# A nanobody on the acidic helix of UPF0125 protein F4219_06165

The surface to picture is one face of a helix on the target, with a few neighbouring loops and strands along its edges. The helix shows two kinds of chemistry side by side: a row of glutamates, which are negatively charged, and a set of greasy side chains that continues into a nearby loop. The target is UPF0125 protein F4219_06165 from a Gammaproteobacteria bacterium, and the binder is a nanobody that covers this face with all three of its CDR loops.

Every complex here is a computed structure, and every verdict on binding is derived from how good that predicted interface looks, not from an experiment.

Target sequence: MRVNVVYAVVGQAWEVDLECPTGTRVIEAVELALEENEFKEVELKGEETFAVWNEVVRRSHVLQDGDRLEILRDLVVSPMERRRMYAKLNKPDPD

Starting nanobody sequence: QVQLVESGGGLVQAGGSLRLSCAASGSTSPPLSLGWYRQAPGKQREVVATSVTPGITKYADSVKGRFTISRDNDKNTVDLQMNNLKPEDTADYYCRARPLDDDFSSEAYWGQGTQVTVSS

In silico complex, binder last:
Amino acid sequence: MRVNVVYAVVGQAWEVDLECPTGTRVIEAVELALEENEFKEVELKGEETFAVWNEVVRRSHVLQDGDRLEILRDLVVSPMERRRMYAKLNKPDPD
Amino acid sequence: QVQLVESGGGLVQAGGSLRLSCAASGSTSPPLSLGWYRQAPGKQREVVATSVTPGITKYADSVKGRFTISRDNDKNTVDLQMNNLKPEDTADYYCRARPLDDDFSSEAYWGQGTQVTVSS
């Protein structure tokens, strides 16, 4: 199963393709990505939101083959788009 | 608090084998990841092999086919079987763990290291 993981901040982005077993969850894919050489400079702050195909997901979400997993922080996503993502999950936007 | 204790390092001739072991304590559940990193003198620490729940394994290209990682979630241990050792494998070997409920905001936990020396 192949998953693409993206982490982007203002002016910089990191991306890696993972080969992982069927049934791999978001939390596992993030850990696998952080261990890749492409992500060696990545430092997460603990407030990141995870999305698959622009839909916010929980850490326990099971990935599918060909998924694009996005690690979102702060101003990479517009405030309005971030509020839509949290509204779809029935959660308050931390802003 | 997770505590990691490595064992099994030592001096071995090229072509030989060693088995490293790491015991994780201080947690009531298996970690998200348990694995091995190494650092040779004057070089940056690098990944050797990792085991990520639910049993995902990953190896550095330089050790594929020679090293095997195995994880026992009941004992919270991770072992590294190192075969066909080369002088280039000489390094301090460190056990690393990330707790299952970690939010990724802090560094993973590290052992104190065990020295492996491979002589020609």
């Amino acid at each position: 199963m192949r998953v693409n993981v993206v982490y982007a901040v203002v002016g910089q982005a990191w991306e890696v393709d993972l080969e992982c077993p069927t049934g791999t969850r978001v939390i596992e894919a993030v850990e696998l990505a952080l261990e890749e050489n492409e992500f060696k400079e990545v430092e997460l702050k603990g407030e990141e939101t995870f999305a698959v195909w622009n839909e916010v997901v929980r850490r326990s979400h099971v990935l599918q083959d060909g998924d694009r997993l996005e690690i979102l922080r702060d101003l990479v996503v517009s405030p309005m788009e971030r509020r839509r993502m949290y509204a779809k999950l029935n959660k308050p936007d931390p802003d | 608090q997770v505590q990691l204790v490595e064992s099994g390092g030592g001096l071995v001739q090229a072509g030989g084998s060693l088995r490293l072991s790491c015991a994780a304590s201080g947690s009531t559940s298996p970690p998200l990841s348990l694995g091995w990193y190494r650092q040779a003198p004057g070089k940056q620490r690098e990944v050797v092999a990792t085991s990520v729940t639910p049993g995902i394994t990953k190896y550095a290209d330089s050790v594929k086919g020679r090293f095997t990682i195995s994880r026992d979630n009941d004992k919270n241990t991770v072992d590294l079987q190192m075969n066909n050792l080369k002088p280039e494998d000489t390094a301090d070997y460190y056990c690393r763990a990330r707790p299952l409920d970690d939010d990724f905001s802090s560094e993973a936990y590290w052992g104190q290291g065990t020295q492996v020396t491979v002589s020609s």

Residues are numbered sequentially along each chain, so the nanobody numbers do not follow an antibody scheme.

In the starting model, CDR1 and CDR2 lie along the target's helix, from Glu28 to Glu35. In CDR3, the binder's Arg96 and Arg98 form salt bridges with the target's glutamates, while the binder's Phe104 sits on the greasy patch made by the target's Ile27, Val30, Leu34 and Leu44. Each mutant below is built on the running best and compared with it.

## The CDR3 tip and the greasy patch

The first mutant is F104I + S105G. In the starting design, the binder's Phe104 covers target residues Ile27, Val30, Glu31, Leu34 and Leu44, while its neighbour Ser105 only grazes Leu44, Lys45 and Gly46. The pair ranks far worse, and the starting design stays the running best. The model no longer settles on a reliable placement, so there are no new contacts to read. Isoleucine is greasy but lacks phenylalanine's flat ring, which may matter here, though the glycine beside it could share the blame.

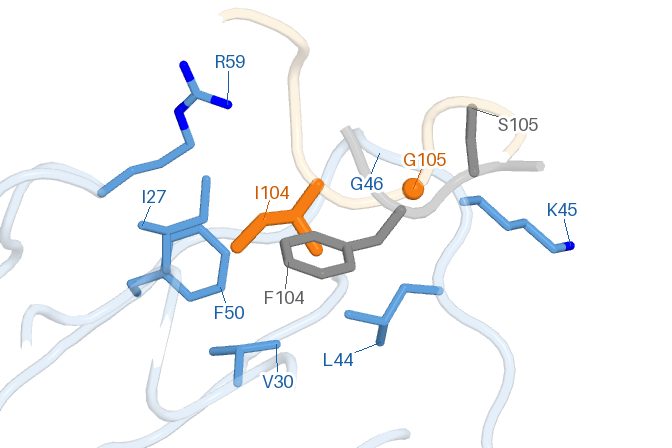
F104I + S105G near the target's Ile27, Val30, Leu44 and Arg59, with the old side chains gray, the new ones orange and the target's residues blue. Here and below, any dashes link polar atoms that lie close in one sampled model; the text follows the consensus of the predictions, so the two can differ.

Next comes S105T alone, at that same lightly touching serine. It is predicted to be tolerated, ranking about level with the running best, which does not change. Thr105 now rests against the target's Lys45, and the binder's Phe104 trades its contact with Leu34 for one with Phe50. Serine and threonine are both small and carry a hydroxyl, so a small effect at the rim is unsurprising.

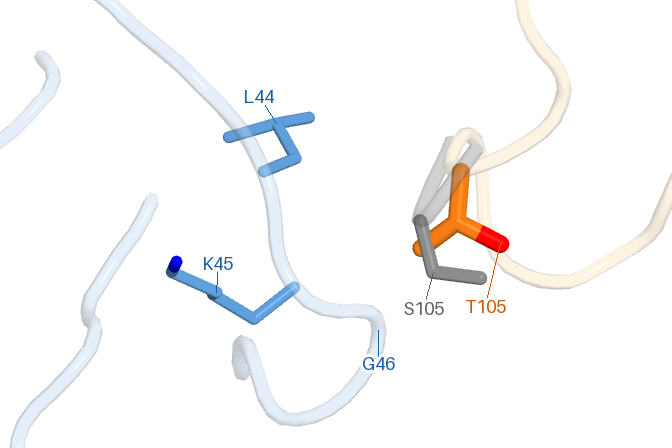
S105T beside the target's Leu44, Lys45 and Gly46.

L32F + F104Y changes two loops at once. The binder's Leu32, in CDR1, touches the target's Ile27, Glu28 and Glu31, and Phe104 is still on its greasy patch. The mutant ranks worse and is not carried forward. Tyr104 keeps most of the patch and adds a hydrogen bond to the target's Glu31, but Phe32 loses steady contact with the target altogether. The binder's Pro54 and Arg98 also lose packing, against Glu28 and Glu31 respectively. The lost CDR1 contact is a plausible cause, but the pairing leaves the tyrosine's own effect unknown.

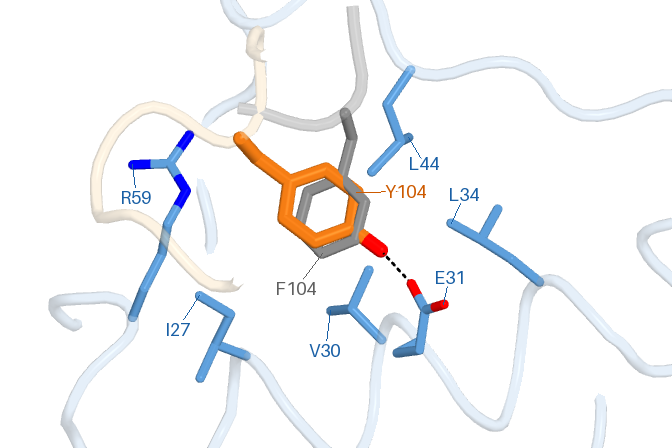
The F104Y part of the double mutant, with the target's Ile27, Val30, Glu31, Leu34, Leu44 and Arg59.

## Ser33 in CDR1

S33G removes a small polar side chain from the middle of the interface. The binder's Ser33 hydrogen-bonds to the target's Glu31 and packs against it. The mutation is predicted to be highly damaging, ranking far worse, so the running best stands. No dependable pose comes out of the model. Glycine has no side chain with which to replace that hydrogen bond, which is the likeliest reason.

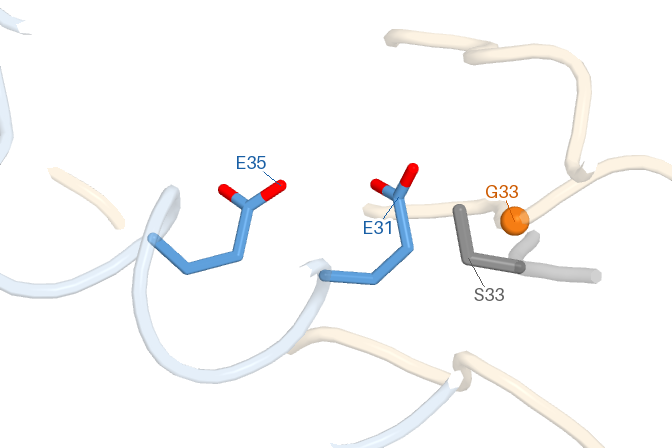
S33G facing the target's Glu31 and Glu35.

## CDR2 along the helix

T50Y + K58R alters two CDR2 positions. The binder's Thr50 hydrogen-bonds to the target's Glu35, and its Lys58 forms a salt bridge with Glu36. The mutant ranks better and becomes the new running best. Tyr50 now packs on the target's Leu32 and Glu35, while Arg58 hydrogen-bonds to the backbone of Glu19 and lies against Leu32. The binder's framework Tyr37 also gains a hydrogen bond to Glu35. The larger side chains probably help by covering more of Leu32, but the two mutations arrive together and neither can claim the gain.

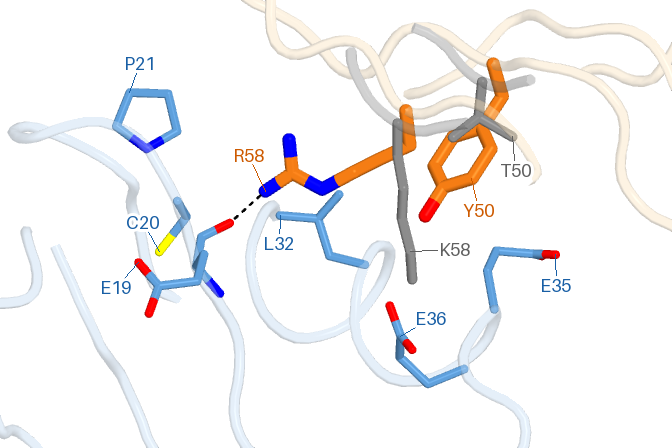
T50Y + K58R around the target's Glu19, Leu32, Glu35 and Glu36.

Y50F then asks whether the hydroxyl on the new tyrosine matters. Tyr50 packs on the target's Leu32 and Glu35. The answer is a tie: the mutant ranks about the same, and the running best keeps its tyrosine. Phe50 makes the same two contacts. Since the ring is what the two residues share, the hydroxyl looks dispensable.

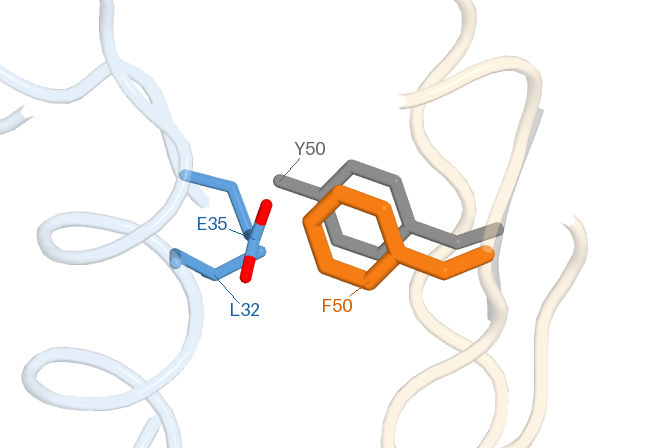
Y50F against the target's Leu32 and Glu35.

Y50T + V52I + S105W touches both CDR2 and CDR3. Before the change, the binder's Tyr50 packs on the target's Leu32 and Glu35, Val52 on Glu28 and Glu31, and Ser105 on Lys45. Together the three are predicted to impair binding, and the running best is kept. Thr50 hydrogen-bonds to Glu35, Ile52 reaches Leu32, and Trp105 spreads over Ile27, Val30, Glu31, Leu34 and Leu44. Against that, the binder's Tyr37 and Arg96 both lose their links to Glu35, and its Arg58 gives up the Glu19 backbone for a salt bridge with Glu36. The lost polar links may outweigh the new greasy contact, though the combination cannot say which mutation is at fault.

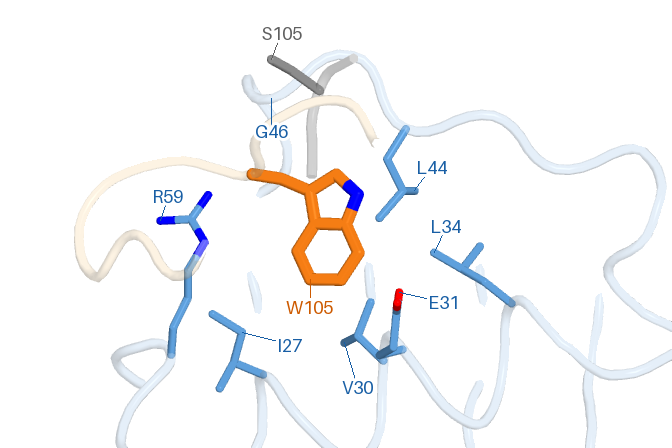
S105W near the target's Ile27, Val30, Leu34, Leu44 and Arg59, with the old binder laid onto the new pose.

V52I on its own takes one piece of that combination. The binder's Val52 packs on the target's Glu28 and Glu31. The single mutation ranks worse and is dropped. Ile52 keeps both contacts and adds Leu32, and the binder's Ile56 gains Glu28; the only listed loss is Ser105 on Lys45. The contacts therefore do not explain the result. Isoleucine's extra bulk may fit poorly here, but that is a guess.

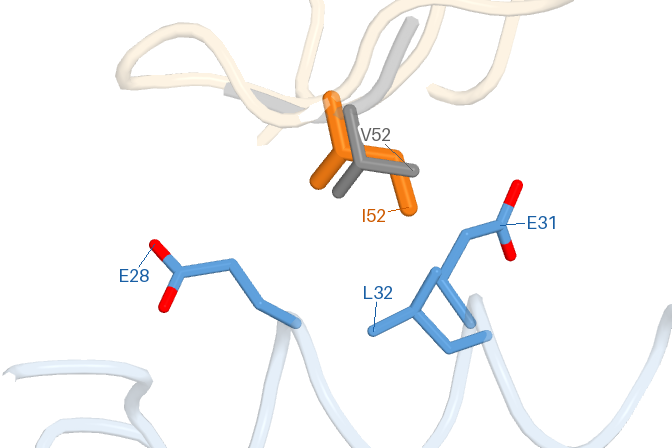
V52I over the target's Glu28, Glu31 and Leu32.

## CDR3 from its arginine to its tip

R98Q + L100F + D103F covers three CDR3 positions. The binder's Arg98 forms a salt bridge with the target's Glu31, Leu100 only skims Arg59, and Asp103 packs on Gly46. The mutant ranks far worse, leaving the running best in place. Gln98 still packs on Glu31 but the salt bridge is gone. Phe100 gains Ile27, and Phe103 stays on Gly46 with an added backbone-to-backbone hydrogen bond. Swapping a positive charge for a neutral side chain opposite a glutamate is the most obvious cost, although no single mutation is isolated.

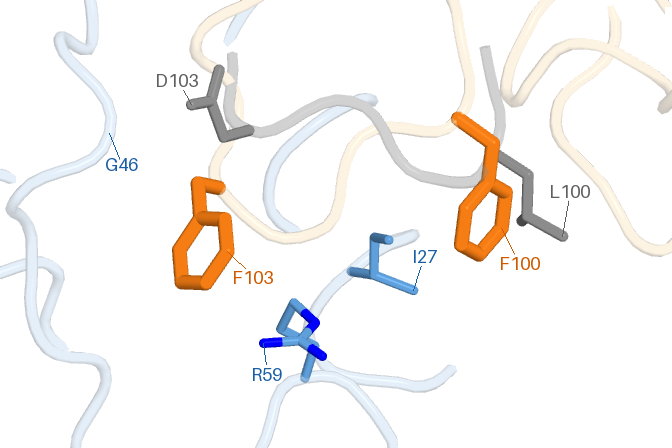
L100F and D103F from the triple mutant, with the target's Ile27, Gly46 and Arg59.

F104L returns to the patch with one mutation and nothing else. Phe104 still touches the target's Ile27, Val30, Glu31, Leu34 and Leu44. Leucine is predicted to be strongly damaging: the mutant ranks far worse and is not kept. Leu104 holds on to Ile27, Val30 and Leu44 but loses Glu31 and Leu34. Being greasy is apparently not enough, and the smaller, ringless side chain probably covers too little.

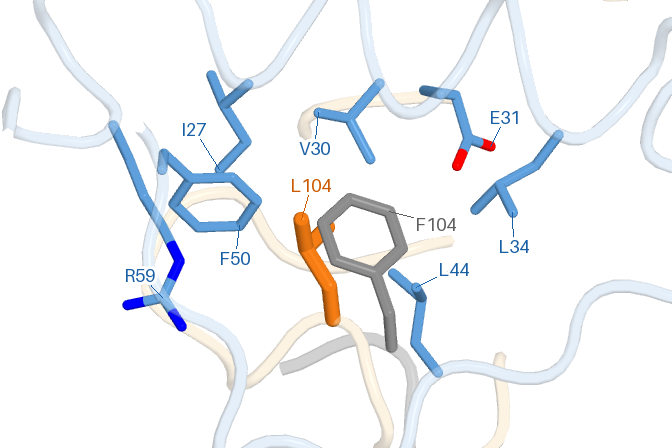
F104L among the target's Ile27, Val30, Glu31, Leu34 and Leu44.

F104G strips the same position bare, giving up all five of those contacts. It too ranks far worse, and the running best is unchanged. The prediction has no trustworthy pose to inspect. With no side chain at all, glycine leaves the greasy patch unfilled, which fits the leucine result.

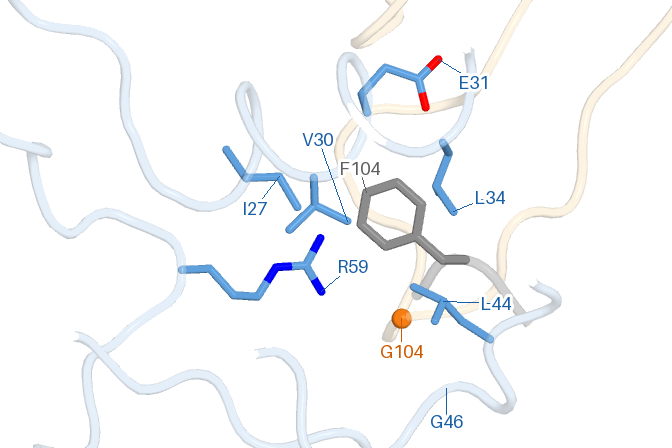
F104G, laid onto the earlier design's pose, with the target's Ile27, Val30, Leu34, Leu44 and Arg59.

S33G appears again, this time with Tyr50 and Arg58 present in the binder. Ser33 has the same hydrogen bond to the target's Glu31 as before. The mutation again ranks far worse, so serine stays. This time the contacts can be read: Gly33 hardly meets Glu31, the binder's Arg96 loses its salt bridge with Glu31, and Phe104 loses Leu34. Arg98 gains a salt bridge with Glu35, evidently without compensating. The missing side-chain hydrogen bond remains the simplest explanation.

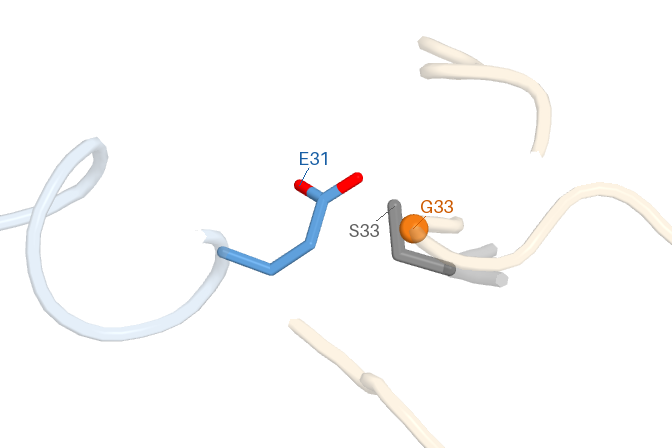
S33G, in the later background, beside the target's Glu31.

## The CDR2 turn and positions off the interface

P54Q changes a CDR2 residue that, in the running best, has only a fleeting contact with the target's Glu28. The mutant ranks better and becomes the new running best. Gln54 packs properly on Glu28, the neighbouring Thr53 of the binder both packs on and hydrogen-bonds to that glutamate, and Ile56 adds Thr24. A polar side chain is likely to be more at home than proline beside a charged glutamate. As a lone mutation, P54Q earns the predicted gain itself.

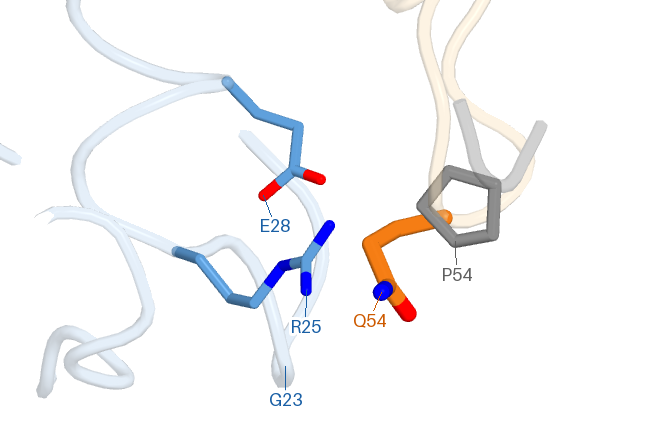
P54Q near the target's Gly23, Arg25 and Glu28.

T28S + P31L + A108V alters two CDR1 positions and one in CDR3, and none of the three old residues has a steady contact with the target. The combination is nonetheless predicted to be advantageous: it ranks better and replaces the running best. The new residues do not touch the target either, and the one listed change is a loss, Ser105 from Lys45. The contacts offer no explanation, and the gain cannot be assigned to any one mutation.

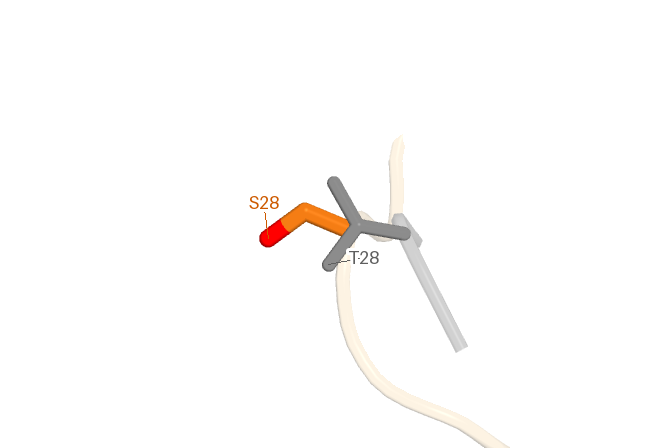
T28S in CDR1, with no target residue close enough to be drawn.

## CDR3 beside Arg59, and two return visits

D101G removes a negative charge from CDR3, where the binder's Asp101 lightly touches the target's Arg59. It ranks worse, and the running best holds. Gly101 makes a backbone hydrogen bond to Arg59, but the binder's Leu100 loses its own, and packs on Ile27 instead. Phe104 gains a backbone-to-backbone hydrogen bond with Gly46. With contacts both won and lost, the missing negative charge near a positive arginine is a reasonable, unproven explanation.

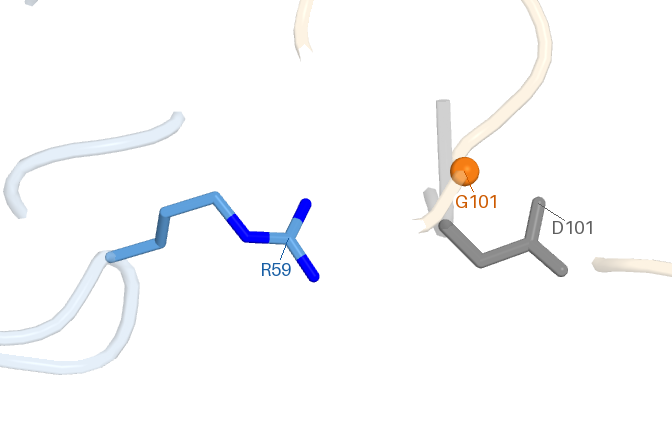
D101G next to the target's Arg59.

Y50L tests whether position 50 needs a ring. Tyr50 packs on the target's Leu32 and Glu35. The mutant is predicted to be tolerated, ranking about the same, so the running best is not replaced. Leu50 packs on Glu31 instead, while the binder's Arg58 leaves the Glu19 backbone, hydrogen-bonds to that of Glu35 and forms a salt bridge with Glu36. Arg58's new contacts may make up for those lost at position 50.

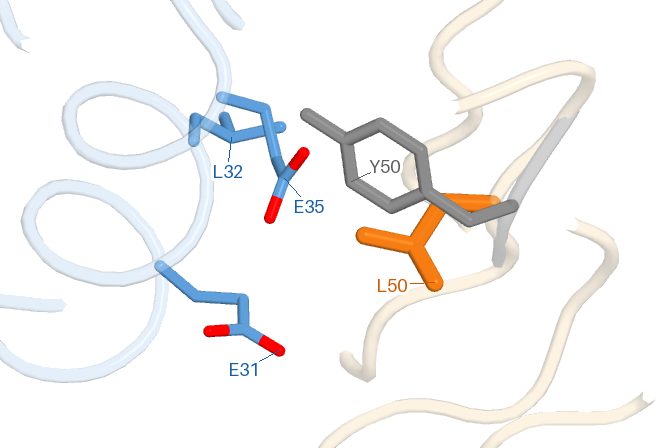
Y50L near the target's Glu31, Leu32 and Glu35.

L32R + F104N puts polar side chains at two greasy positions. The binder's Leu32 packs on the target's Ile27 and Glu31, and Phe104 covers Ile27, Val30, Glu31, Leu34, Leu44 and Phe50. The mutant ranks far worse and is rejected. The whole pose shifts: Arg32 keeps only Glu31, Asn104 turns to Arg59, and the binder's Ser33 swaps Glu31 for Glu35. Polar asparagine is a poor match for a greasy patch, though the arginine may contribute to the damage.

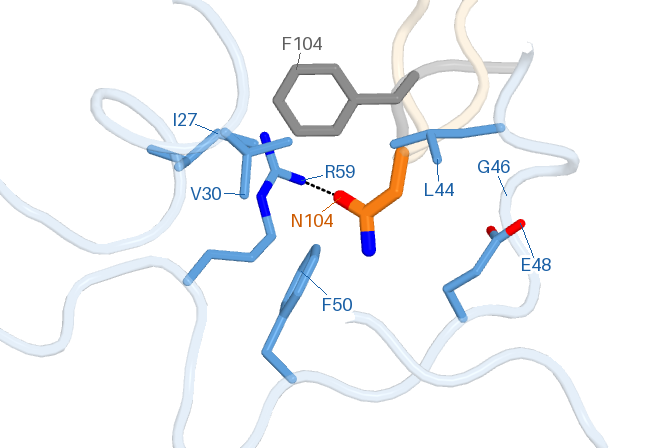
F104N near the target's Ile27, Val30, Leu44, Phe50 and Arg59.

## The overall best

The best design overall carries T28S + P31L + T50Y + P54Q + K58R + A108V, and it ranks far better than the starting nanobody.

Final nanobody sequence: QVQLVESGGGLVQAGGSLRLSCAASGSSSPLLSLGWYRQAPGKQREVVAYSVTQGITRYADSVKGRFTISRDNDKNTVDLQMNNLKPEDTADYYCRARPLDDDFSSEVYWGQGTQVTVSS

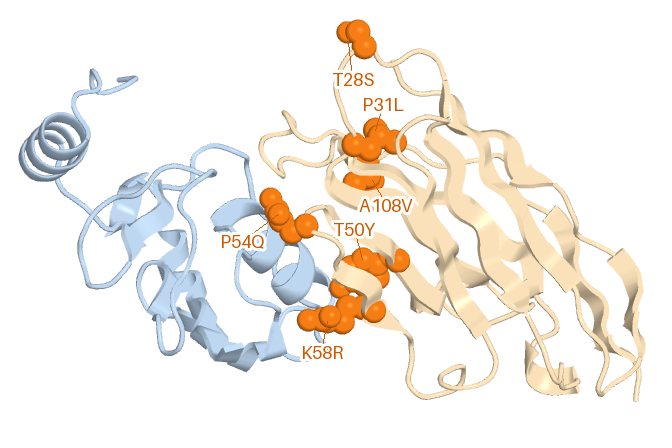
The whole final complex, with the target pale blue, the binder pale orange and the side chains that differ from the start shown as orange spheres.

## What this target wants from a binder

The predictions favor a large aromatic side chain at binder position 104, over the target's Ile27, Val30, Leu34 and Leu44. Phenylalanine outranks every replacement tried. Leucine and glycine fail on their own; isoleucine, tyrosine and asparagine fail only in company, so tyrosine in particular remains open.

Around that patch, the binder should answer the glutamates. Ser33 is favored for its hydrogen bond to Glu31, and glycine there is predicted to be damaging in two backgrounds. Arg96 and Arg98 supply positive charge to Glu31 and Glu35. Keeping them is sensible, though Arg98 is tested only within a triple mutant and Arg96 not at all. At position 54, glutamine is preferred to proline beside Glu28.

Position 50 is more forgiving: tyrosine, phenylalanine and leucine rank alike. Arg58 arrives together with Tyr50, so its own value is unresolved. Position 52 favors valine over the bulkier isoleucine. Leu32 sits well on Ile27 and Glu31, but its replacements are tried only alongside changes at Phe104.

Near the target's Arg59, the predictions favor keeping Asp101 over glycine. Position 105 tolerates serine or threonine. The things to avoid are shrinking or polarizing position 104, emptying position 33, and assuming that more contacts mean a better rank: V52I gains contacts and falls, while T28S + P31L + A108V gains none and rises.